# A minibinder against a nuclear transport factor 2 family protein

The target was a nuclear transport factor 2 family protein from Acidimicrobiales.

Target sequence: MEAGDREAWLGIFAEDAVVQDPVGPSMFDEVGDGHRGPEARAAFWDTVIAPNPVQMRIHASYAGGDEVANVITIVNRFPDGSQALVPGIAIYCVDAAGKVRSLRAFWELDQMVFEPAPT

Starting binder sequence: SPEGDRQLTEFLSSPGFQENFANILERMPELLRVQGQPEELVERAASLVEEARERGLMIGLPEFVEILKDFMGGRMSYAEFVDAFERYIESQR

A model of the two together, with the target as the first chain:
């Protein structure tokens, strides 16, 4: 993952924004309180996102007030052509300046569909 | 569910995931540190990751895949994961 991608991703957030991905306790967030503030979000990028880049496919978006709920598939595509597809919902809350003040992603690993490499 | 479990097992055993998780494991000590874990646990994790790398240990074997399911499912603390990882490495000697 390139340094420009890191700065672009970190730059979408308000200063005190929280990221929960997934929401709740997980191997990325033992307590499940979320990654709050610029240092915690940078650590999440460096330890989780950068070594495991994913693509997010958005199937539908629904807006209400200052929030948007996206129906998504989280896609891990591997060099051998295999991929893992995890369905979920990502909810963004934005401030008046258009900065994200919270990102809450809901997904469950046991709903994953694995597509092995083509032979 | 049995079907979900089979899908997860196939995924966790796959070469693509194994390479990707090896990269995540290399960052595990840093993850533990930023998550506020004791430095002793961080150092244990670092030593285990180094040993696994040096020995070329497979993390796709059935015993470790079951550990991964619990850890990735949020049912295992970091300390429990490091203990389970250590036992797994010892079992492979």
């Amino acid at each position: 993952m390139e340094a420009g991608d890191r700065e672009a991703w970190l730059g979408i957030f308000a200063e005190d924004a929280v990221v929960q991905d997934p929401v709740g306790p997980s191997m990325f967030d033992e307590v499940g309180d979320g990654h709050r503030g610029p240092e915690a979000r940078a650590a999440f990028w460096d330890t989780v996102i950068a070594p495991n880049p994913v693509q997010m496919r958005i199937h539908a978006s629904y807006a209400g007030g200052d929030e948007v709920a996206n129906v998504i598939t989280i896609v891990n595509r591997f060099p051998d052509g295999s991929q893992a597809l995890v369905p979920g919902i990502a909810i963004y809350c934005v401030d008046a300046a258009g900065k994200v003040r919270s990102l809450r992603a809901f997904w469950e690993l046991d709903q994953m569909v694995f597509e092995p490499a083509p032979t | 569910s049995p079907e979900g479990d089979r899908q997860l097992t196939e995924f966790l055993s796959s070469p693509g995931f194994q390479e990707n998780f090896a990269n995540i494991l290399e960052r595990m000590p840093e993850l533990l540190r930023v998550q506020g874990q004791p430095e002793e646990l961080v150092e244990r994790a670092a030593s285990l990751v180094e040993e696994a790398r040096e020995r070329g240990l497979m993390i796709g074997l059935p015993e470790f895949v079951e550990i991964l399911k619990d850890f990735m499912g949020g049912r295992m603390s970091y300390a429990e994961f490091v203990d389970a990882f250590e036992r797994y490495i010892e079992s492979q000697r």

All structures and changes in binding described here were predicted by computation, and none was measured.

## Helices 1 and 2 and the loop between them

Trial 1 made the edit p.Ser14Phe, which was predicted to be detrimental to binding. Ser14, in the loop after the binder's first helix, lay against target Phe114. Phenylalanine kept that contact and reached target Phe78, but binder Asn20 lost its own contact with Phe78. The large ring may have displaced useful packing.

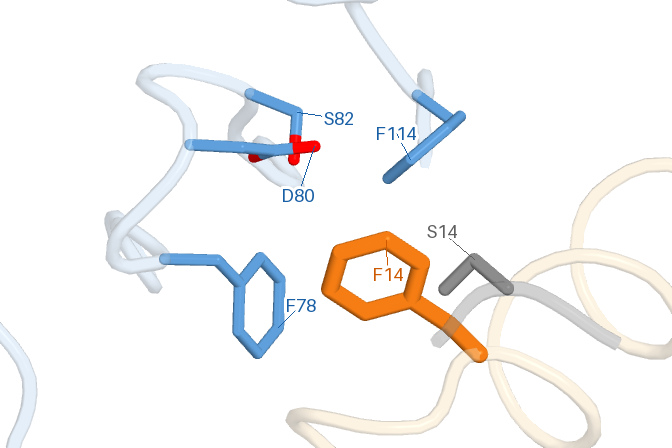
Close-up of p.Ser14Phe with target Phe78, Asp80, Ser82 and Phe114, showing the old side chain in gray, the new one in orange and target residues in blue. These views use one predicted model apiece and draw its polar contacts as dashes; the description keeps to bonds found in a majority of the models.

In trial 2, modelled affinity after p.Glu10Arg stood about level with the baseline, still the starting design. Both glutamate and arginine packed on target Phe114 from helix 1. Their aliphatic stems could plausibly serve alike against a ring, despite their opposite charges. The edit was not kept.

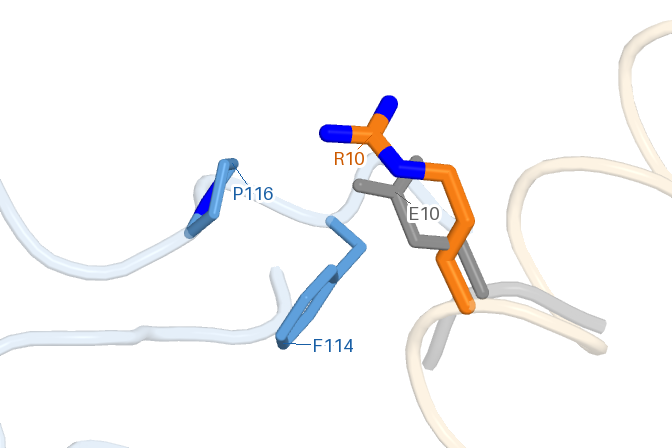
The p.Glu10Arg edit beside target Phe114 and Pro116.

After p.Leu31Ile in trial 3, predicted affinity was about the same. Leu31 in helix 2 rested on target Thr47, and isoleucine touched target Phe28 as well. Binder Glu30 was no longer close to the like charge of target Asp46, but binder Ile24 lost target Pro51. Gains and losses apparently balanced, and leucine stayed.

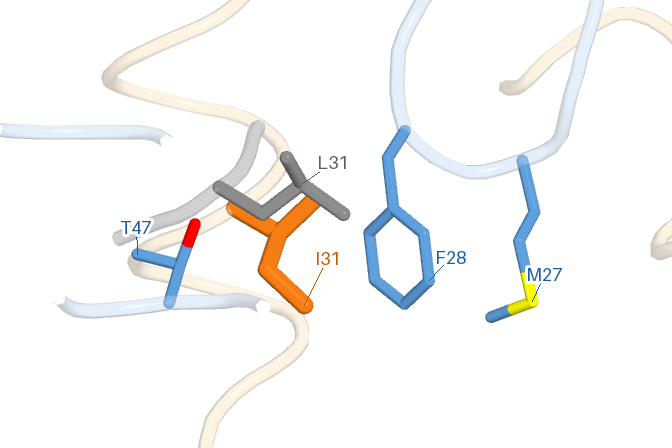
The p.Leu31Ile edit with target Met27, Phe28 and Thr47.

When p.Leu8Ala/p.Phe11Glu/p.Ser77Asp was applied in trial 4, computed binding went down sharply, and the binder could not be placed reliably. In helix 1, Leu8 had packed on target Leu109 and Met112, and Phe11 on target Phe78, Ala84, Met112 and Phe114. Binder Ser77, in a loop, had only grazed target Glu30. Removing nonpolar bulk and putting a carboxylate against a hydrophobic patch were likely costs, though the edits could not be separated.

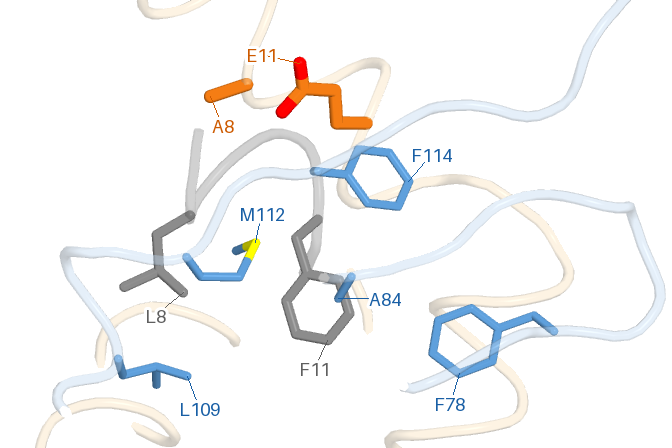
The p.Phe11Glu and p.Leu8Ala edits laid onto the earlier pose, with target Phe78, Ala84, Leu109, Met112 and Phe114.

## Helix 1 and the contacts around helix 4

Trial 5 introduced p.Pro2Arg/p.Phe11Leu/p.Gly74Val: predicted binding improved over the baseline. Binder position 2 had no consistent target contact before or after, and Leu11 covered the same patch as phenylalanine. In the loop after helix 4, Gly74 had scarcely reached target Pro25 and Ser26, whereas valine packed on both. Binder Ser1 also gained hydrogen bonds to target Asp110, and the backbone of binder Gly16 bonded to target Asp80. The added packing was a plausible contributor, but no edit was tested alone. All three entered the baseline.

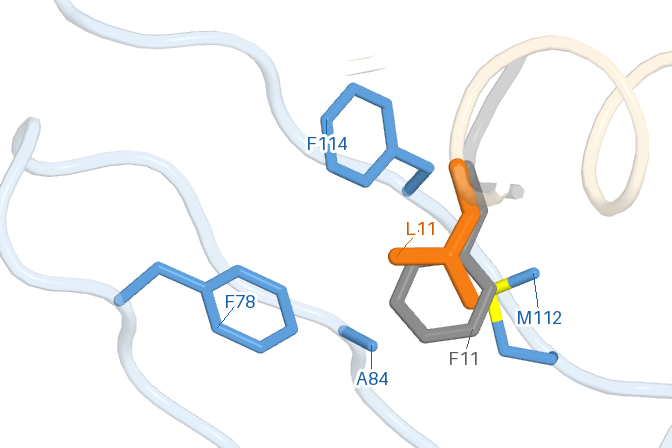
The p.Phe11Leu edit among target Phe78, Ala84, Met112 and Phe114.

For predicted binding, p.Leu11Tyr/p.Val34Ala/p.Tyr78Leu in trial 6 was roughly neutral. Tyr11 retained the hydrophobic contacts and added a hydrogen bond to target Asn76. Ala34 in helix 2 largely gave up valine's packing on target Ala43. In helix 5, binder Tyr78 had packed on target Met27 and Glu30 and hydrogen-bonded to their backbone; leucine kept only its own backbone bond to Glu30. The bonds from binder Ser1 and Gly16 also disappeared. Opposing effects may have cancelled, and the baseline remained.

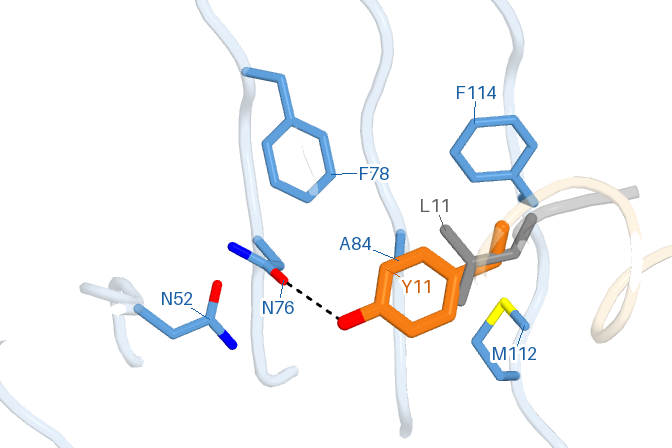
The p.Leu11Tyr edit with target Asn52, Asn76, Phe78, Ala84, Met112 and Phe114.

In trial 7, expected affinity after p.Gln7Leu/p.Met72Leu/p.Val74Thr stood far below the baseline. Gln7 in helix 1 had packed on target Met112 and hydrogen-bonded to the backbone of target Phe114, while leucine, which has no polar group to offer, only brushed them. Binder Leu72 in helix 4 still met target Met27 and Leu109, and Thr74 still met target Pro25 and Ser26. Binder Ser1 let go of target Asp110. The lost hydrogen bonds offered one explanation, although a poorer fit at 72 or 74 was also possible.

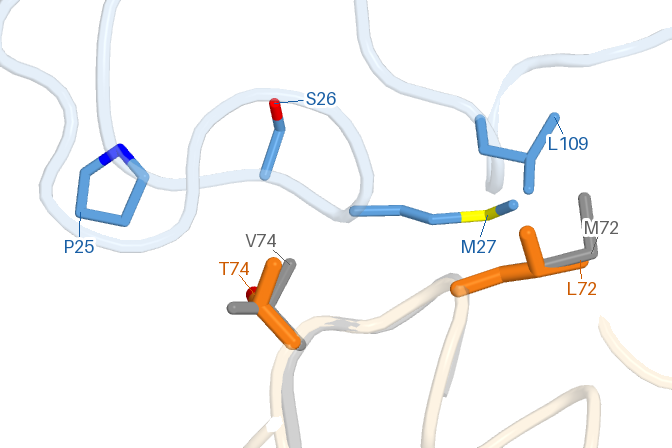
The p.Val74Thr and p.Met72Leu edits with target Pro25, Ser26, Met27 and Leu109.

After p.Gln7Met/p.Phe17Arg/p.Met72Gln in trial 8, predicted affinity was much lower, and no dependable binding arrangement emerged. Methionine could not supply the side-chain hydrogen bond of binder Gln7. Arginine put a charge in helix 2 where Phe17 had packed on target Phe78, and glutamine put an amide where Met72 had met target Met27 and Leu109. Any of these mismatches could have contributed.

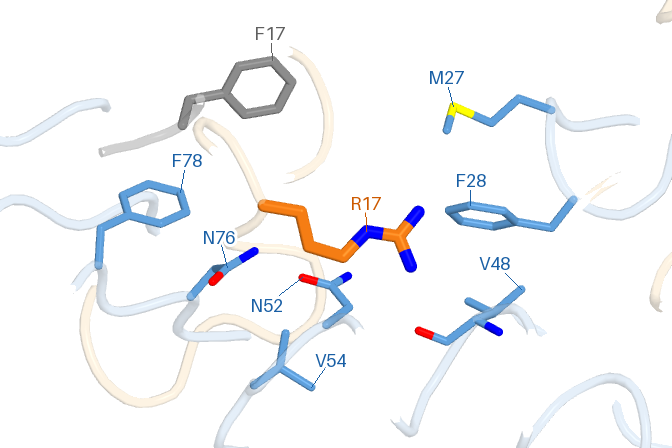
The p.Phe17Arg edit laid onto the earlier pose, with target Met27, Phe28, Val48, Asn52, Val54, Asn76 and Phe78.

With p.Leu11Ala/p.Phe17Tyr/p.Gln35Arg applied in trial 9, modelled binding fell steeply. Ala11 reached only target Phe114, while Tyr17 stayed on target Phe78. In helix 2, Arg35 traded glutamine's hydrogen bonds to the backbone of target Phe28 and Glu30 for packing and a salt bridge with target Asp29. Binder Ser1, Gly16 and Asn20 also lost contacts. The new ion pair did not rescue the combination, perhaps because alanine left so much of the hydrophobic patch uncovered.

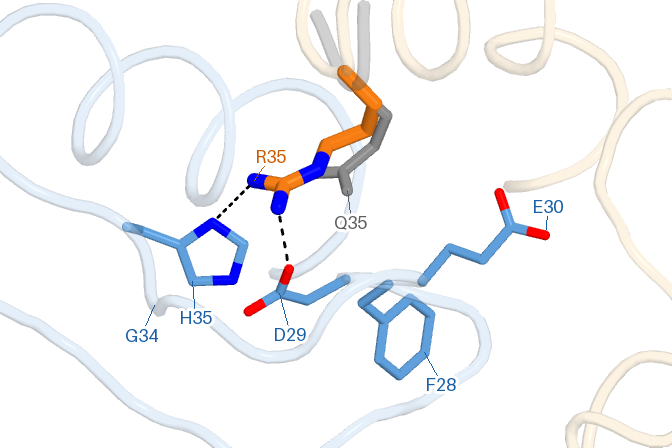
The p.Gln35Arg edit with target Phe28, Asp29, Glu30, Gly34 and His35.

Trial 10 introduced p.Gly73Arg: computed binding improved over the baseline. Gly73 in helix 4 had no lasting target contact, and arginine only skimmed target Leu109 and Asp110. Elsewhere, binder Leu8 gained packing on target Leu109, binder Asn20 on target Asn52 and binder Phe21 on target Met27, while binder Leu11, Asn20 and Glu30 each shed a contact. Attraction to Asp110 or a steadier helix might have helped, but the direct contacts did not explain the gain. Arg73 joined the baseline.

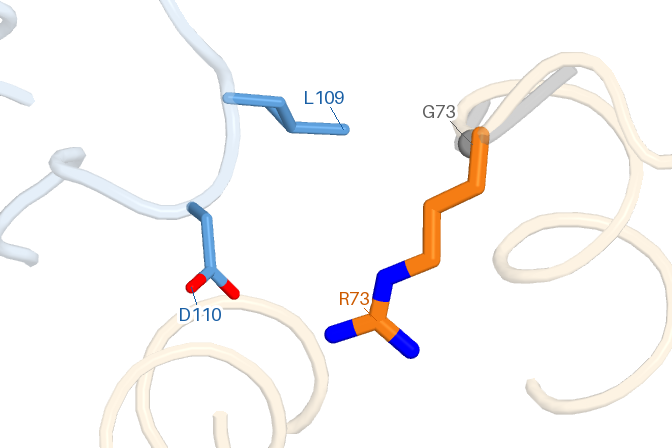
The p.Gly73Arg edit near target Leu109 and Asp110.

## Helices 2 and 5 and their neighbours

In trial 11, p.Gly16Ala was detrimental to predicted binding. Gly16, at the start of helix 2, had made a backbone hydrogen bond to target Asp80. Alanine packed on target Phe78 instead. Binder Glu19 lost target Pro79, and the recent packing of Asn20 and Phe21 vanished, although the contacts shed in trial 10 returned. Having no side chain may have let glycine bring the backbone close enough to bond.

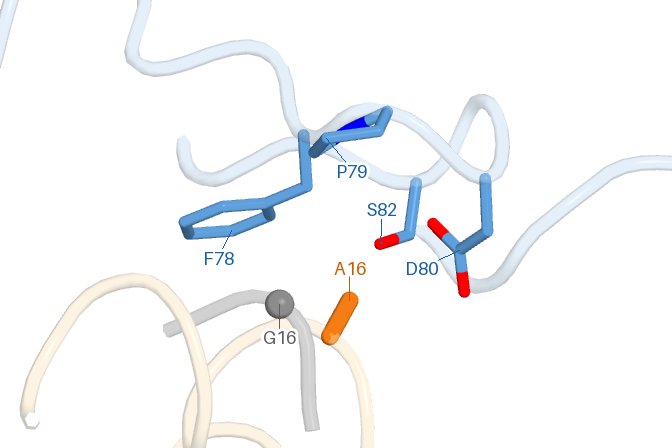
The p.Gly16Ala edit with target Phe78, Pro79, Asp80 and Ser82.

In trial 12, computed affinity after p.Gly4Leu/p.Asn20Asp/p.Phe71Leu stood far below the baseline, with no trustworthy placement of the binder. Gly4 in helix 1 had lain just within reach of target Asp110, and Phe71 in helix 4 had packed on target Met27. Binder Asn20 had nestled against target Pro51, Asn52 and Pro79, hydrogen-bonding to Asn52 and the Pro51 backbone. Aspartate cannot donate a side-chain hydrogen bond as asparagine does, which made it a suspect, though either leucine could have shared the blame.

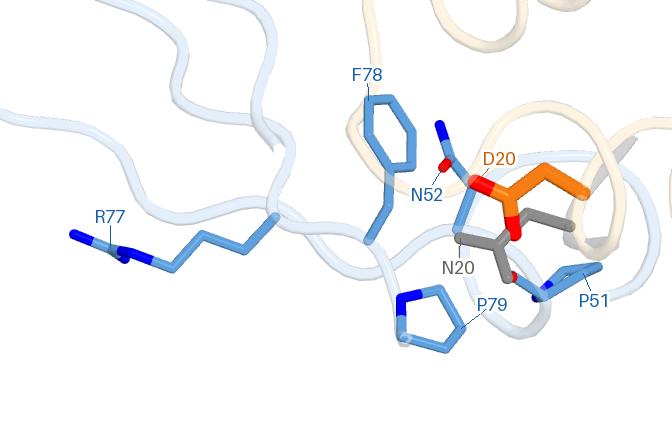
The p.Asn20Asp edit laid onto the earlier pose, with target Pro51, Asn52, Arg77, Phe78 and Pro79.

After p.Leu11Asp/p.Gly16Arg/p.Tyr78Gln in trial 13, predicted affinity was much lower. The binder shifted, and Asp11 kept only target Phe114. Arg16 packed on target Phe78 and Phe114, formed a salt bridge with Asp80 and hydrogen-bonded to Ser82. Binder Gln78 retained some of tyrosine's contacts but lost the packing on target Met27 and the bond to the Asp29 backbone. Binder Ser1 and Gln7 lost their hydrogen bonds, and binder Asp5 approached the like-charged target Asp110. As in trials 4 and 9, losing a large hydrophobic residue at 11 was a likely cost.

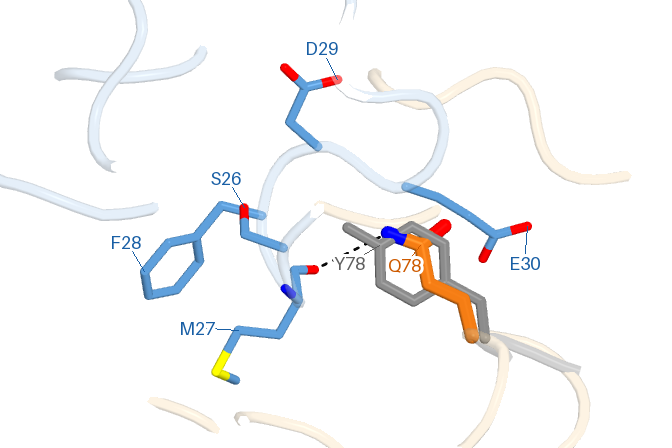
The p.Tyr78Gln edit with target Ser26, Met27, Phe28, Asp29 and Glu30.

When p.Ala79Arg was applied in trial 14, expected binding stayed about flat. Neither residue at this helix 5 position made a persistent contact with the target, so the added charge presumably had nothing to engage. Alanine was retained.

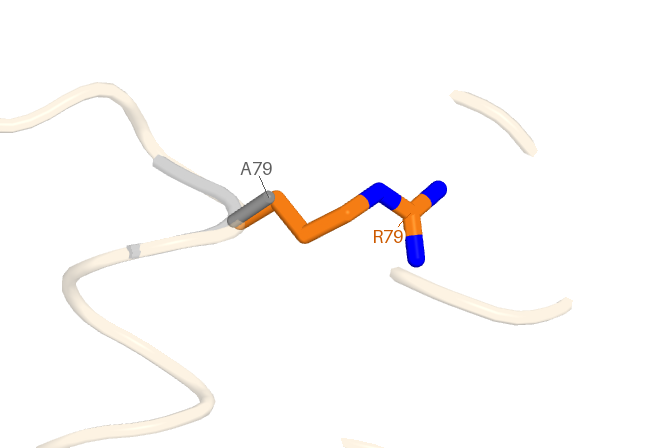
The p.Ala79Arg edit, with no target residue close enough to be drawn.

## The target-facing sides of helices 1 and 2

Trial 15 applied p.Glu10Arg to the current baseline: predicted binding deteriorated. Arginine again packed on target Phe114, as glutamate did. Farther away, binder Ser1 lost a hydrogen bond to target Asp110, Asn20 lost packing on target Asn52 and Phe21 left target Met27, while other packing returned. The local contact did not explain the decline. Since the same edit had been neutral in trial 2, its effect seemed to depend on the rest of the binder, which now carried arginines at 2 and 73.

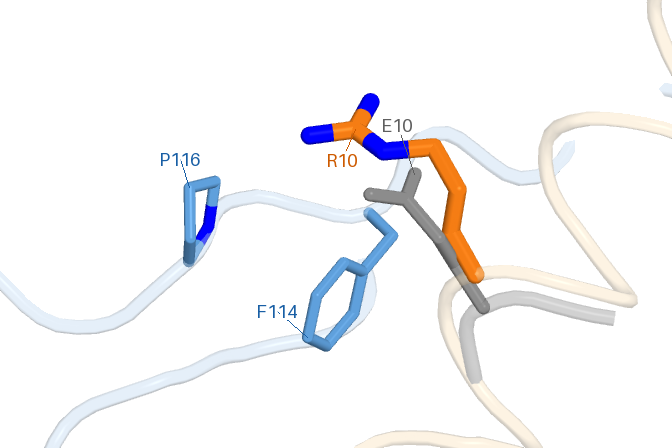
The p.Glu10Arg edit next to target Phe114 and Pro116.

In trial 16, p.Met28Arg was strongly detrimental to modelled binding. Binder Met28 in helix 2 had packed on target Phe28 and Thr47. Arginine gave up both and made only glancing contact with target Asp46, while packing rearranged along the helix. The site appeared to need a nonpolar side chain, and a nearby acid was no substitute for that fit.

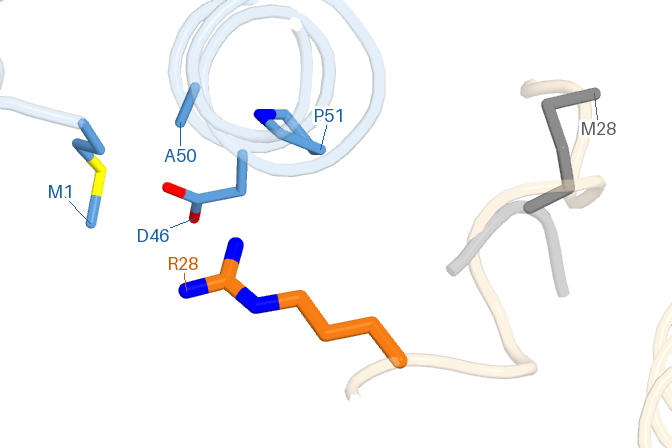
The p.Met28Arg edit, with the old binder laid onto the new pose, beside target Met1, Asp46, Ala50 and Pro51.

In trial 17, predicted affinity after p.Leu8Met stood far below the baseline. Binder Leu8 had packed on target Leu109, but methionine only brushed Leu109 and Met112. Binder Ser1, Asn20 and Phe21 lost the same contacts as in trial 15, though binder Glu30 and Gln35 gained others. Hydrophobicity alone was apparently insufficient: leucine's branched shape probably fitted better than a flexible, unbranched chain.

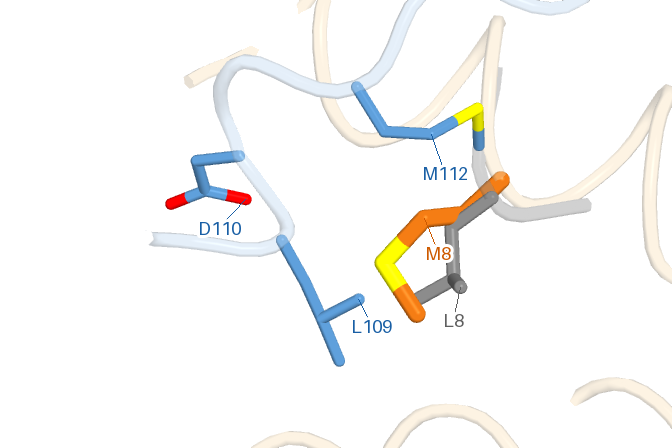
The p.Leu8Met edit with target Leu109, Asp110 and Met112.

After p.Arg27Tyr in trial 18, computed affinity was lower. Binder Arg27 in helix 2 had packed on target Thr47 and Pro51, with a backbone hydrogen bond to Thr47. Tyrosine kept only Pro51. Despite some gains elsewhere, binder Asn20 lost its hydrogen bond and packing with target Asn52, and binder Phe21 lost target Met27. The rigid ring may have been unable to follow the surface as arginine did.

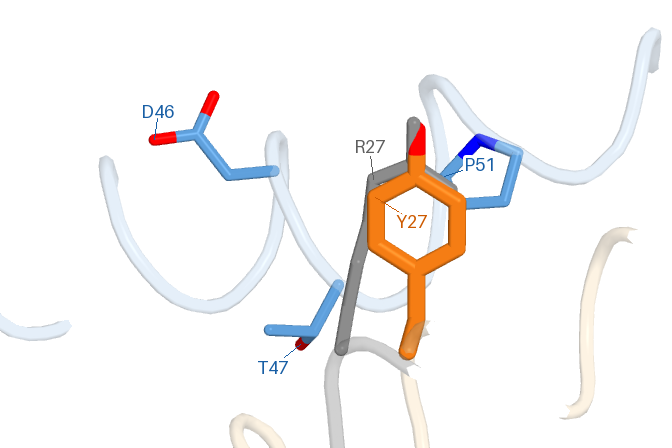
The p.Arg27Tyr edit with target Asp46, Thr47 and Pro51.

## The interface as a whole

The best design was the one from trial 10, carrying p.Pro2Arg/p.Phe11Leu/p.Gly73Arg/p.Gly74Val. It was predicted to bind far better than the starting design, with a confidently modelled interface.

Final binder sequence: SREGDRQLTELLSSPGFQENFANILERMPELLRVQGQPEELVERAASLVEEARERGLMIGLPEFVEILKDFMRVRMSYAEFVDAFERYIESQR

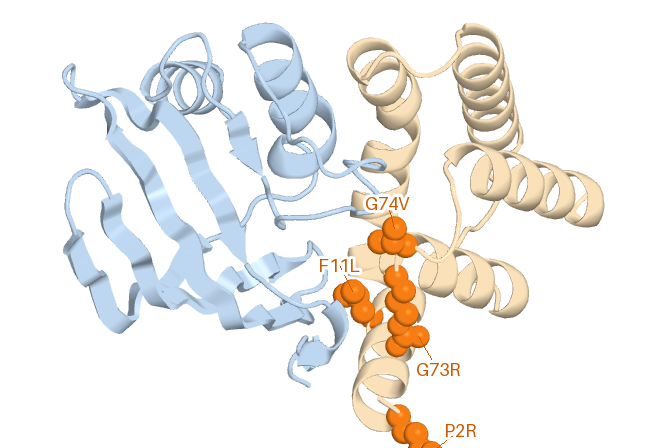
The whole final complex, with the target in pale blue, the binder in pale orange and side chains that differ from the start as orange spheres.

The predictions favored close hydrophobic packing. Against target Phe78, Met112 and Phe114, binder position 11 suited leucine, phenylalanine or tyrosine, while every combination with alanine or an acid there fared badly. Single edits supported binder Leu8 against target Leu109, Met28 against target Phe28 and Thr47, and Arg27 along target Thr47 and Pro51. Position 31 accepted leucine or isoleucine. Binder Phe17 on target Phe78, Phe71 and Met72 on target Met27, and Val74 on target Pro25 and Ser26 extended the packing, though these were changed only in combinations.

Around that packing, the predictions favored binder Ser14 over phenylalanine, Gly16 with its backbone bond to target Asp80, and Arg73 near target Asp110. The best design also kept the amides of Gln7, Asn20 and Gln35 and the side chain of its own Tyr78, all hydrogen-bonded to target backbone, although their separate worth was untested. The changes to avoid, by these predictions, were added bulk at 14 or 16, small or charged residues on the hydrophobic patches, and salt bridges gained at the expense of packing.